A tryptophan lay at the heart of this site on a DUF192 domain-containing protein from Waddlia chondrophila, with prolines, arginines and an acidic helix around it. The starting binder was a three-helix miniprotein of 77 residues. Every structure and every effect on binding described here came from computation, not experiment.

Target: MLRFFLCFFYPFVLFAKTIPITIETADTDEKRIWGLMGRDRLPKNHGMLFIYDKQRYLSVWMFNTRIDLSAAFIDNKGIITEIRQLQAYPEIMDPDRPVLSLNDLRLYPPQDPIVLFFRKKRATSLHQVRYVLEMQMGWFKKHGIRPGDRLQWNPGENKATIQLQKRTKRDILSPKGE

Starting binder: DESSIEELFKELREILENSGDYFLFMMYYVMLKEELKKRADDDDDEEELEEKYKQLREIYEEFERDGRAAGSDEEEE

This is the structural model for those sequences.
């Protein structure tokens, strides 16, 4: 009397965690300047990828922006170098000078106090970067995305993924203080 | 109109001379490009437009050469 219990332990395969997103691309001067101006919300897991032709130090600001954002600065290898929080200040915009298109930007000369307010609050990258990914504020944190994680994007596509790097025990206990 | 174009050129030069803020410069650069495209559609004076495009390119190249990438001007505040 023989009973066979065939227990297969499949070797469990550790997959790098990936998070799919949809994006709008800003690959022209006009699209990059306009960015997400005038938006009242973003769709779930959706953002804007700003694309530059070469690496440089970049600043982002929240002029004429109505939603709180987070910006991931990304180098030419697709590595997120830093993530910055960008608070919106729609109440600072002048209601008598609405900005509904690029042409309306002329209503705000460079020395305008409103321009100076947003310029003072700009976020500047600490490294040379090729891309900026803007998502709704809190989105990166919610998905556990941190500097060192990688954006994977094929040029011309309206979708991308973020590949999370393995975490060490040190990284888990002290995810950042920055 | 032509006064709008000259005003935008003046604003670009002022930004370049005073702050070099990337986003502010690009705002006025984009506005000026749009205005020149509008004139190209409506205007037969190709020589004048070519001179304006040359001026715009020279200002942009000066901005790029200055190394005033964001972060190099933190001392201005």
């Amino acid at each position: 009397m023989l009973r066979f219990f065939l227990c297969f332990f499949y070797p469990f395969v550790l997959f790098a965690k990936t998070i799919p997103i949809t994006i709008e691309t800003a690959d022209t001067d006009e699209k990059r300047i306009w960015g997400l101006m005038g938006r009242d919300r973003l769709p779930k897991n959706h953002g804007m990828l700003f694309i530059y032709d070469k690496q440089r130090y970049l600043s982002v600001w929240m002029f004429n922006t109505r939603i709180d954002l987070s910006a991931a600065f990304i180098d030419n290898k697709g590595i997120i170098t830093e993530i910055r929080q960008l608070q919106a200040y729609p109440e600072i915009m002048d209601p008598d000078r609405p900005v509904l298109s690029l042409n309306d930007l002329r209503l705000y000369p460079p020395q305008d106090p409103i321009v100076l307010f947003f310029r003072k609050k700009r976020a500047t990258s600490l490294h040379q970067v090729r891309y900026v990914l803007e998502m709704q504020m809190g989105w990166f944190k919610k998905h556990g995305i941190r500097p060192g994680d990688r954006l994977q994007w094929n040029p011309g596509e309206n979708k991308a993924t973020i590949q999370l790097q393995k975490r060490t025990k040190r990284d888990i206990l002290s995810p950042k203080g920055e | 109109d032509e006064s709008s174009i000259e005003e935008l050129f003046k604003e670009l030069r002022e930004i370049l001379e005073n702050s070099g803020d990337y986003f502010l410069f690009m705002m006025y650069y984009v506005m000026l490009k749009e205005e020149l495209k509008k004139r190209a559609d409506d205007d037969d004076d190709e020589e004048e437009l070519e001179e304006k495009y040359k001026q715009l390119r020279e200002i942009y190249e000066e901005f790029e050469r200055d190394g005033r990438a964001a972060g190099s001007d933190e001392e201005e505040e």

The binder's second helix lay across target Trp61, Ile33 and Leu105. Each candidate added mutations to the incumbent, the best binder so far.

## Candidate 1

E11Y+E34Q+D73A replaced three binder acids: Glu11 lay against target Pro110, Glu34 sat near the like charge of target Glu30, and Asp73 had no steady contact. Predicted binding improved, making this the incumbent. Tyr11 covered target Pro109 and Pro110, and Gln34 met target Leu102. Ring-on-proline packing and reduced repulsion may both have helped.

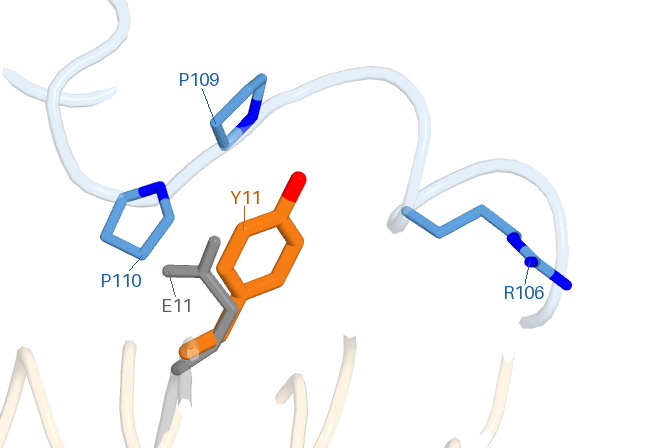
E11Y is shown near target Arg106, Pro109 and Pro110, with the old side chain gray, the new one orange and target residues blue. In every panel, a dashed line is a polar contact in that particular model; the description keeps to bonds found in a majority of the models.

## Candidate 2

F23L changed a binder phenylalanine that now only grazed target Ser59. The mutation was classed as affinity-enhancing in the model and was kept. Leu23 nestled against target Ser59, Trp61 and Arg122, suggesting that a compact, branched side chain fitted there better than a rigid ring.

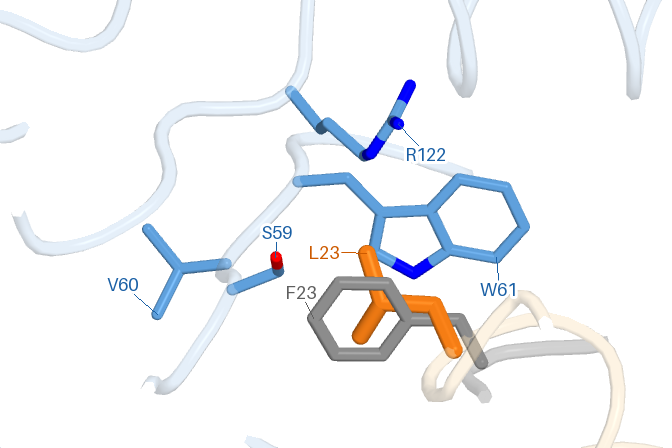
F23L is shown with target Ser59, Val60, Trp61 and Arg122.

## Candidate 3

Y11R+L23Q+E35V altered those two new binder contacts and Glu35, which formed a salt bridge with target Arg106. The variant was predicted to be a much weaker binder. Arg11 left the target prolines, Gln23 held only Trp61, and Val35 brushed target Asn103. Lost nonpolar packing was a plausible cause, though no mutation was isolated.

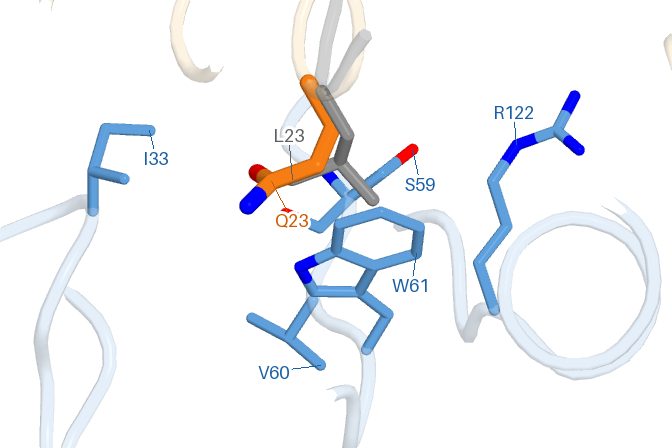
L23Q is shown with target Ile33, Ser59, Trp61 and Arg122.

## Candidate 4

Y29F+E76R+E77W changed binder Tyr29, which skimmed target Asp29, and two terminal glutamates without steady contacts. Computed binding hardly moved, and the incumbent stayed. The pose shifted, but Phe29 still only skimmed Asp29, and neither Arg76 nor Trp77 found a lasting partner.

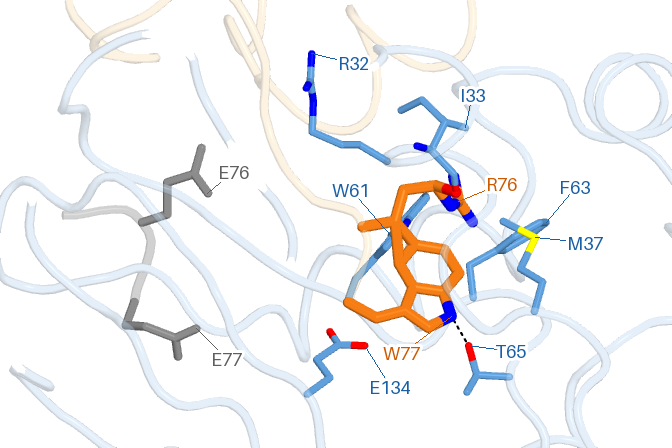
E76R+E77W is shown with the old binder laid onto the new pose, along with target Arg32, Met37, Trp61 and Phe63.

## Candidate 5

L23M+M27L+E64H involved binder Leu23, in its niche by target Trp61; Met27, on target Trp61 and Leu105; and Glu64, paired with target Lys54. The model classed it as strongly affinity-reducing. Met23 traded target Ser59 for Arg119, Leu27 kept the old partners, and His64 lost the salt bridge. Either that loss or a poorer fit around Trp61 could have contributed.

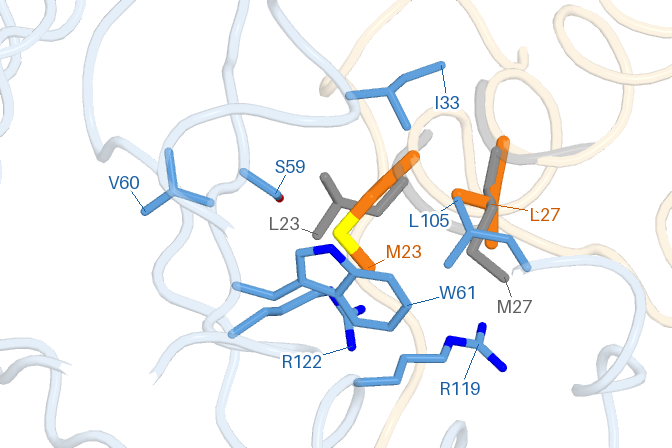
L23M+M27L is shown with target Ser59, Trp61, Leu105, Arg119 and Arg122.

## Candidate 6

L23M+Y28A+E77R changed binder Leu23 again, the unengaged Glu77, and Tyr28, which lay on target Pro109 and Pro110 and hydrogen-bonded to the backbone of Tyr108 and Pro109. This variant was expected to bind far more weakly, and no reliable complex emerged. Alanine could supply neither the ring nor the hydroxyl of Tyr28, but Met23 had also appeared in the previous decline.

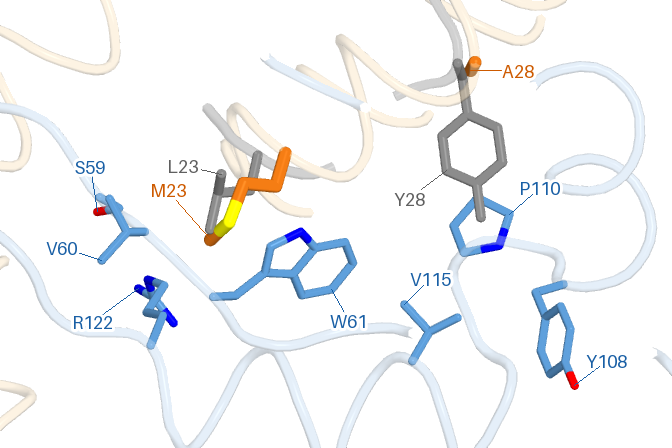
L23M+Y28A is shown with target Ser59, Trp61, Tyr108, Pro110 and Arg122.

## Candidate 7

E35V+G67D+G71Q replaced the binder's bridge to target Arg106 and two third-helix glycines with no steady contacts. The result was a gain in predicted binding and a new incumbent. Asp67 paired with target Arg56, while Gln71 packed against target Arg56 and Tyr57 and hydrogen-bonded to the Tyr57 backbone and Gln128. Binder Tyr22 and Glu74 also joined this patch, which probably outweighed any cost of Val35 merely brushing target Asn103.

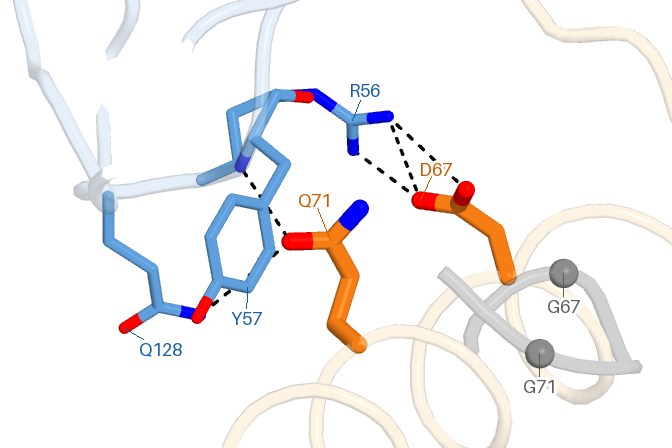
G67D+G71Q is shown near target Arg56, Tyr57 and Gln128, with the old binder laid onto the new pose.

## Candidate 8

L8V+D21N+M26W changed binder Leu8, lightly touching target Arg106; Asp21, salt-bridged to target Arg119 and Arg122; and Met26, against target Asp29 and Ile33. The predicted effect was sharply affinity-reducing, with no dependable pose. Asparagine removed a charge suited to the arginines, and tryptophan may have crowded the target helix.

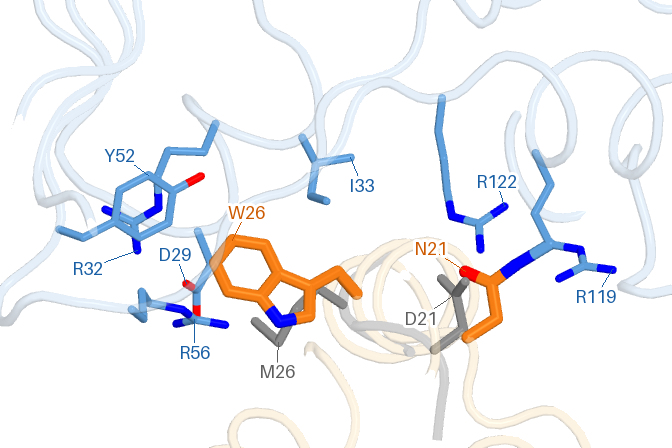
D21N+M26W is shown with target Asp29, Ile33, Arg119 and Arg122.

## Candidate 9

Y22L replaced the binder ring resting on target Arg56. The variant was modelled as a weaker binder. Leu22 made no steady contact, and binder Tyr11, Asp21 and Leu24 each lost a partner. New contacts from binder Arg57 and Glu64 apparently did not compensate.

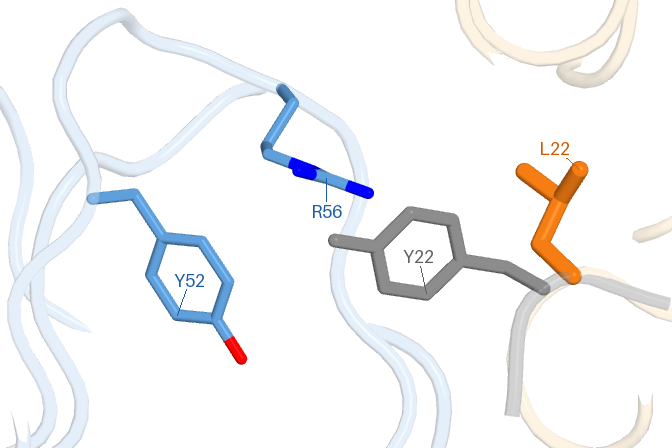
Y22L is shown with target Tyr52 and Arg56.

## Candidate 10

Y22V put a smaller side chain in place of the same binder tyrosine on target Arg56. It brought no real shift in predicted binding and was not kept. Val22 just reached Arg56, and binder Leu24 gained target Val115, so a ring seemed dispensable here.

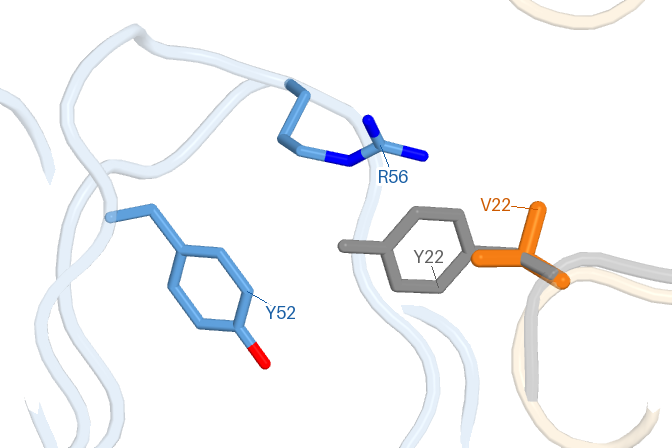
Y22V is shown with target Tyr52 and Arg56.

## Candidate 11

Y22W enlarged the binder ring beside target Arg56. Its computed classification was affinity-reducing. Trp22, like Leu22, had no steady contact. Across the three single mutations, staying within reach of Arg56 seemed to matter more than size or aromatic character.

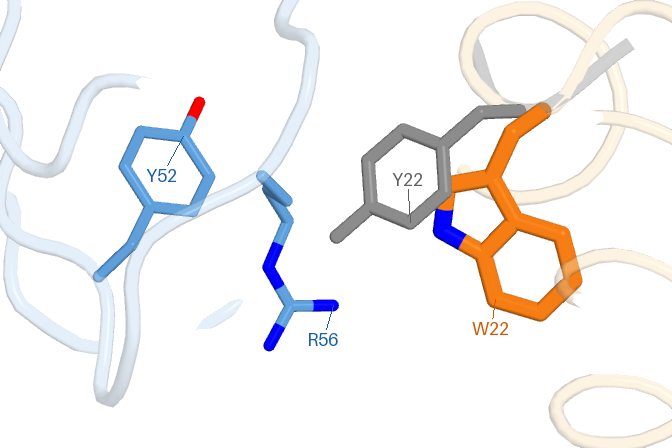
Y22W is shown with target Tyr52 and Arg56.

## Candidate 12

E14D+K33T+Q34Y changed binder Glu14, grazing target Pro110 and Gln111; Lys33, bridged to target Asp29 and Glu30; and Gln34, on target Leu102. The variant was predicted to bind about as well as the incumbent, which stayed. Asp14 and Thr33 lost contact, while Tyr34 added target Asn103. Either the salt bridges were worth little or the new packing offset them.

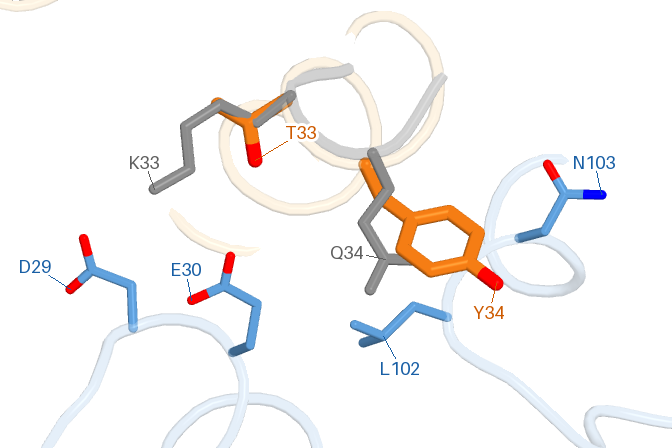
K33T+Q34Y is shown with target Asp29, Glu30, Leu102 and Asn103.

## Candidate 13

L8A+Q34I+E75R revisited binder Gln34 on target Leu102, along with Leu8 and Glu75, which lightly touched target Arg106 and target Tyr57 and Gln128, respectively. Predicted binding was essentially unchanged, and the mutations were dropped. Ala8 lost contact, Ile34 kept Leu102 and Arg75 grazed Tyr57. Position 34 appeared tolerant of varied uncharged side chains.

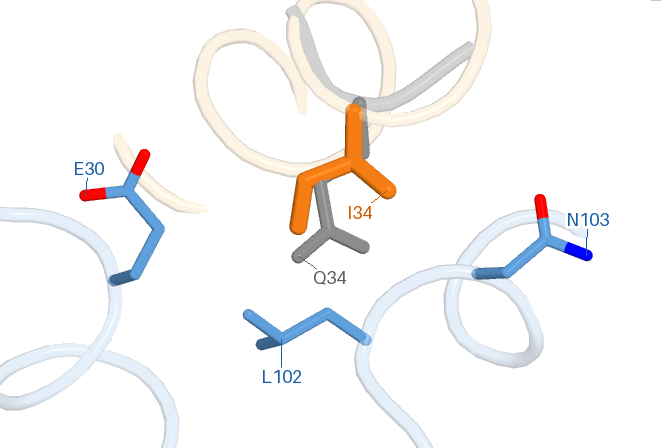
Q34I is shown with target Glu30, Leu102 and Asn103.

## Candidate 14

M27F+M31A+E75A replaced binder Met27, on target Ile33, Trp61 and Leu105; Met31, on target Leu105 and Arg106; and the peripheral Glu75. The model classed it as affinity-enhancing, and it became the incumbent. Phe27 gave up Ile33 but reached target Phe63, Ala31 kept Leu105, and Ala75 grazed target Tyr57. Binder Leu8 settled onto Arg106. The ring probably suited the aromatic patch, with alanine making room one helical turn away.

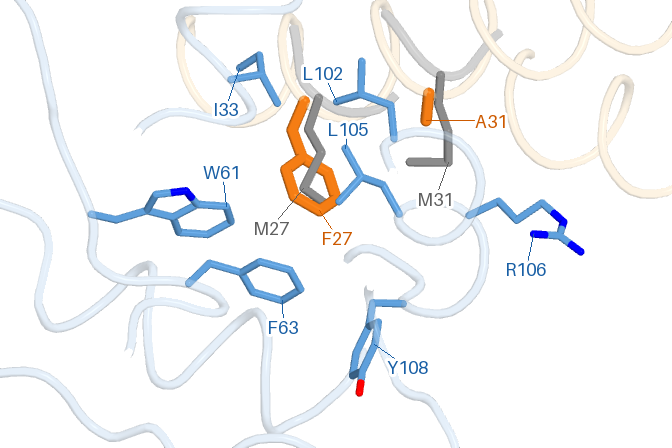
M27F+M31A is shown with target Trp61, Phe63, Leu105 and Arg106.

## Candidate 15

Y22E+V30Y+V35H changed binder Tyr22, on target Arg56; Val30, among target Asp29, Glu30, Ile33 and Leu102; and Val35, brushing target Asn103 and Arg106. The variant was expected to bind more weakly. Glu22 retained Arg56, His35 met Asn103, and Tyr30 hydrogen-bonded to Asp29 but left Leu102. Binder Lys33 and Gln71 lost polar contacts, perhaps because the bulkier residues disturbed the fit.

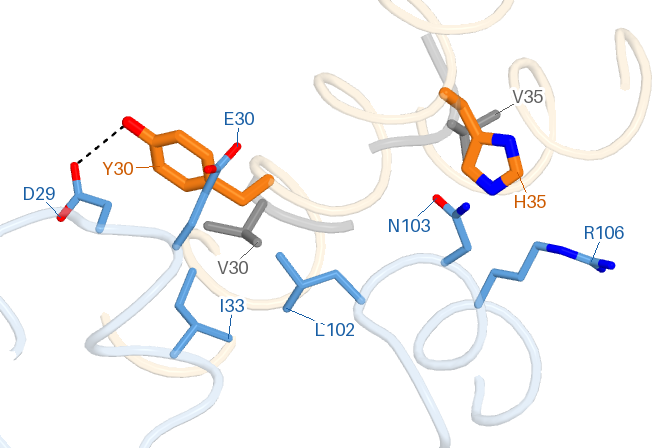
V30Y+V35H is shown with target Asp29, Glu30, Ile33, Leu102 and Asn103.

## Candidate 16

D21Y+A31F+Q34S altered binder Asp21, paired with target Arg119; Ala31, on target Leu105; and Gln34, on target Leu102 and Asn103. Predicted binding fell steeply, and the complex could not be placed with confidence. Losing the acid at 21 or forcing a ring in beside binder Phe27 could each explain it.

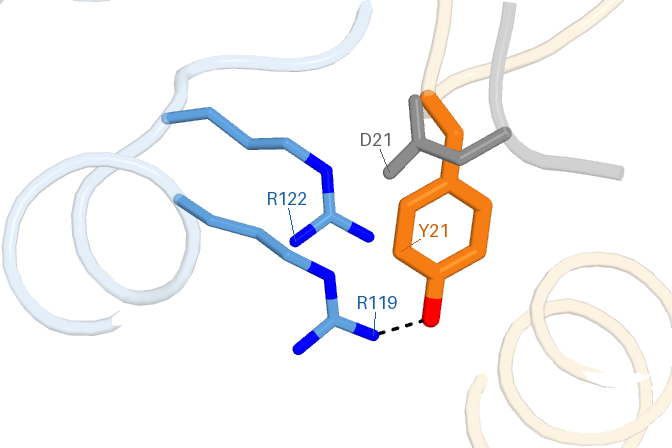
D21Y is shown with target Arg119 and Arg122.

## The resulting design

Candidate 14 was the best overall, with a confidently modelled interface and far better predicted binding than the start. It carried E11Y+F23L+M27F+M31A+E34Q+E35V+G67D+G71Q+D73A+E75A.

Final binder: DESSIEELFKYLREILENSGDYLLFMFYYVALKQVLKKRADDDDDEEELEEKYKQLREIYEEFERDDRAAQSAEAEE

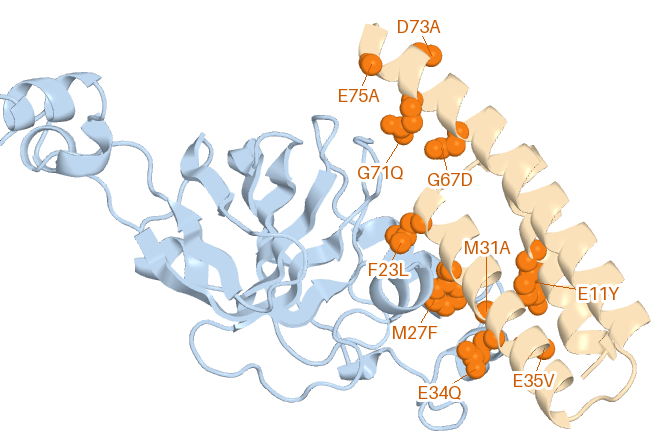
The whole final complex is shown with the target pale blue, the binder pale orange and side chains that differ from the start as orange spheres.

## What the target wanted

The predictions favored a nonpolar core around target Trp61, Phe63 and Leu105, built from binder Leu23, Leu24 and Phe27 with a small residue at 31. Binder Met26 and Val30 covered target Ile33, and tyrosines at 11 and 28 covered target Pro109 and Pro110, with Tyr28 also bonding to the backbone. At the rim, they favored acids at binder 21 and 67 for target Arg119 and Arg56, glutamine at 71 for target Tyr57 and Gln128, and an uncharged residue at 34 near target Glu30.

Single mutations argued against phenylalanine at binder 23 and leucine or tryptophan at 22, where tyrosine or valine served. Less certainly, because they came in combinations, the predictions disfavored removing the acid at 21 or the rings at 11 and 28, placing glutamine or methionine at 23, and adding bulky rings at 26, 30 or 31.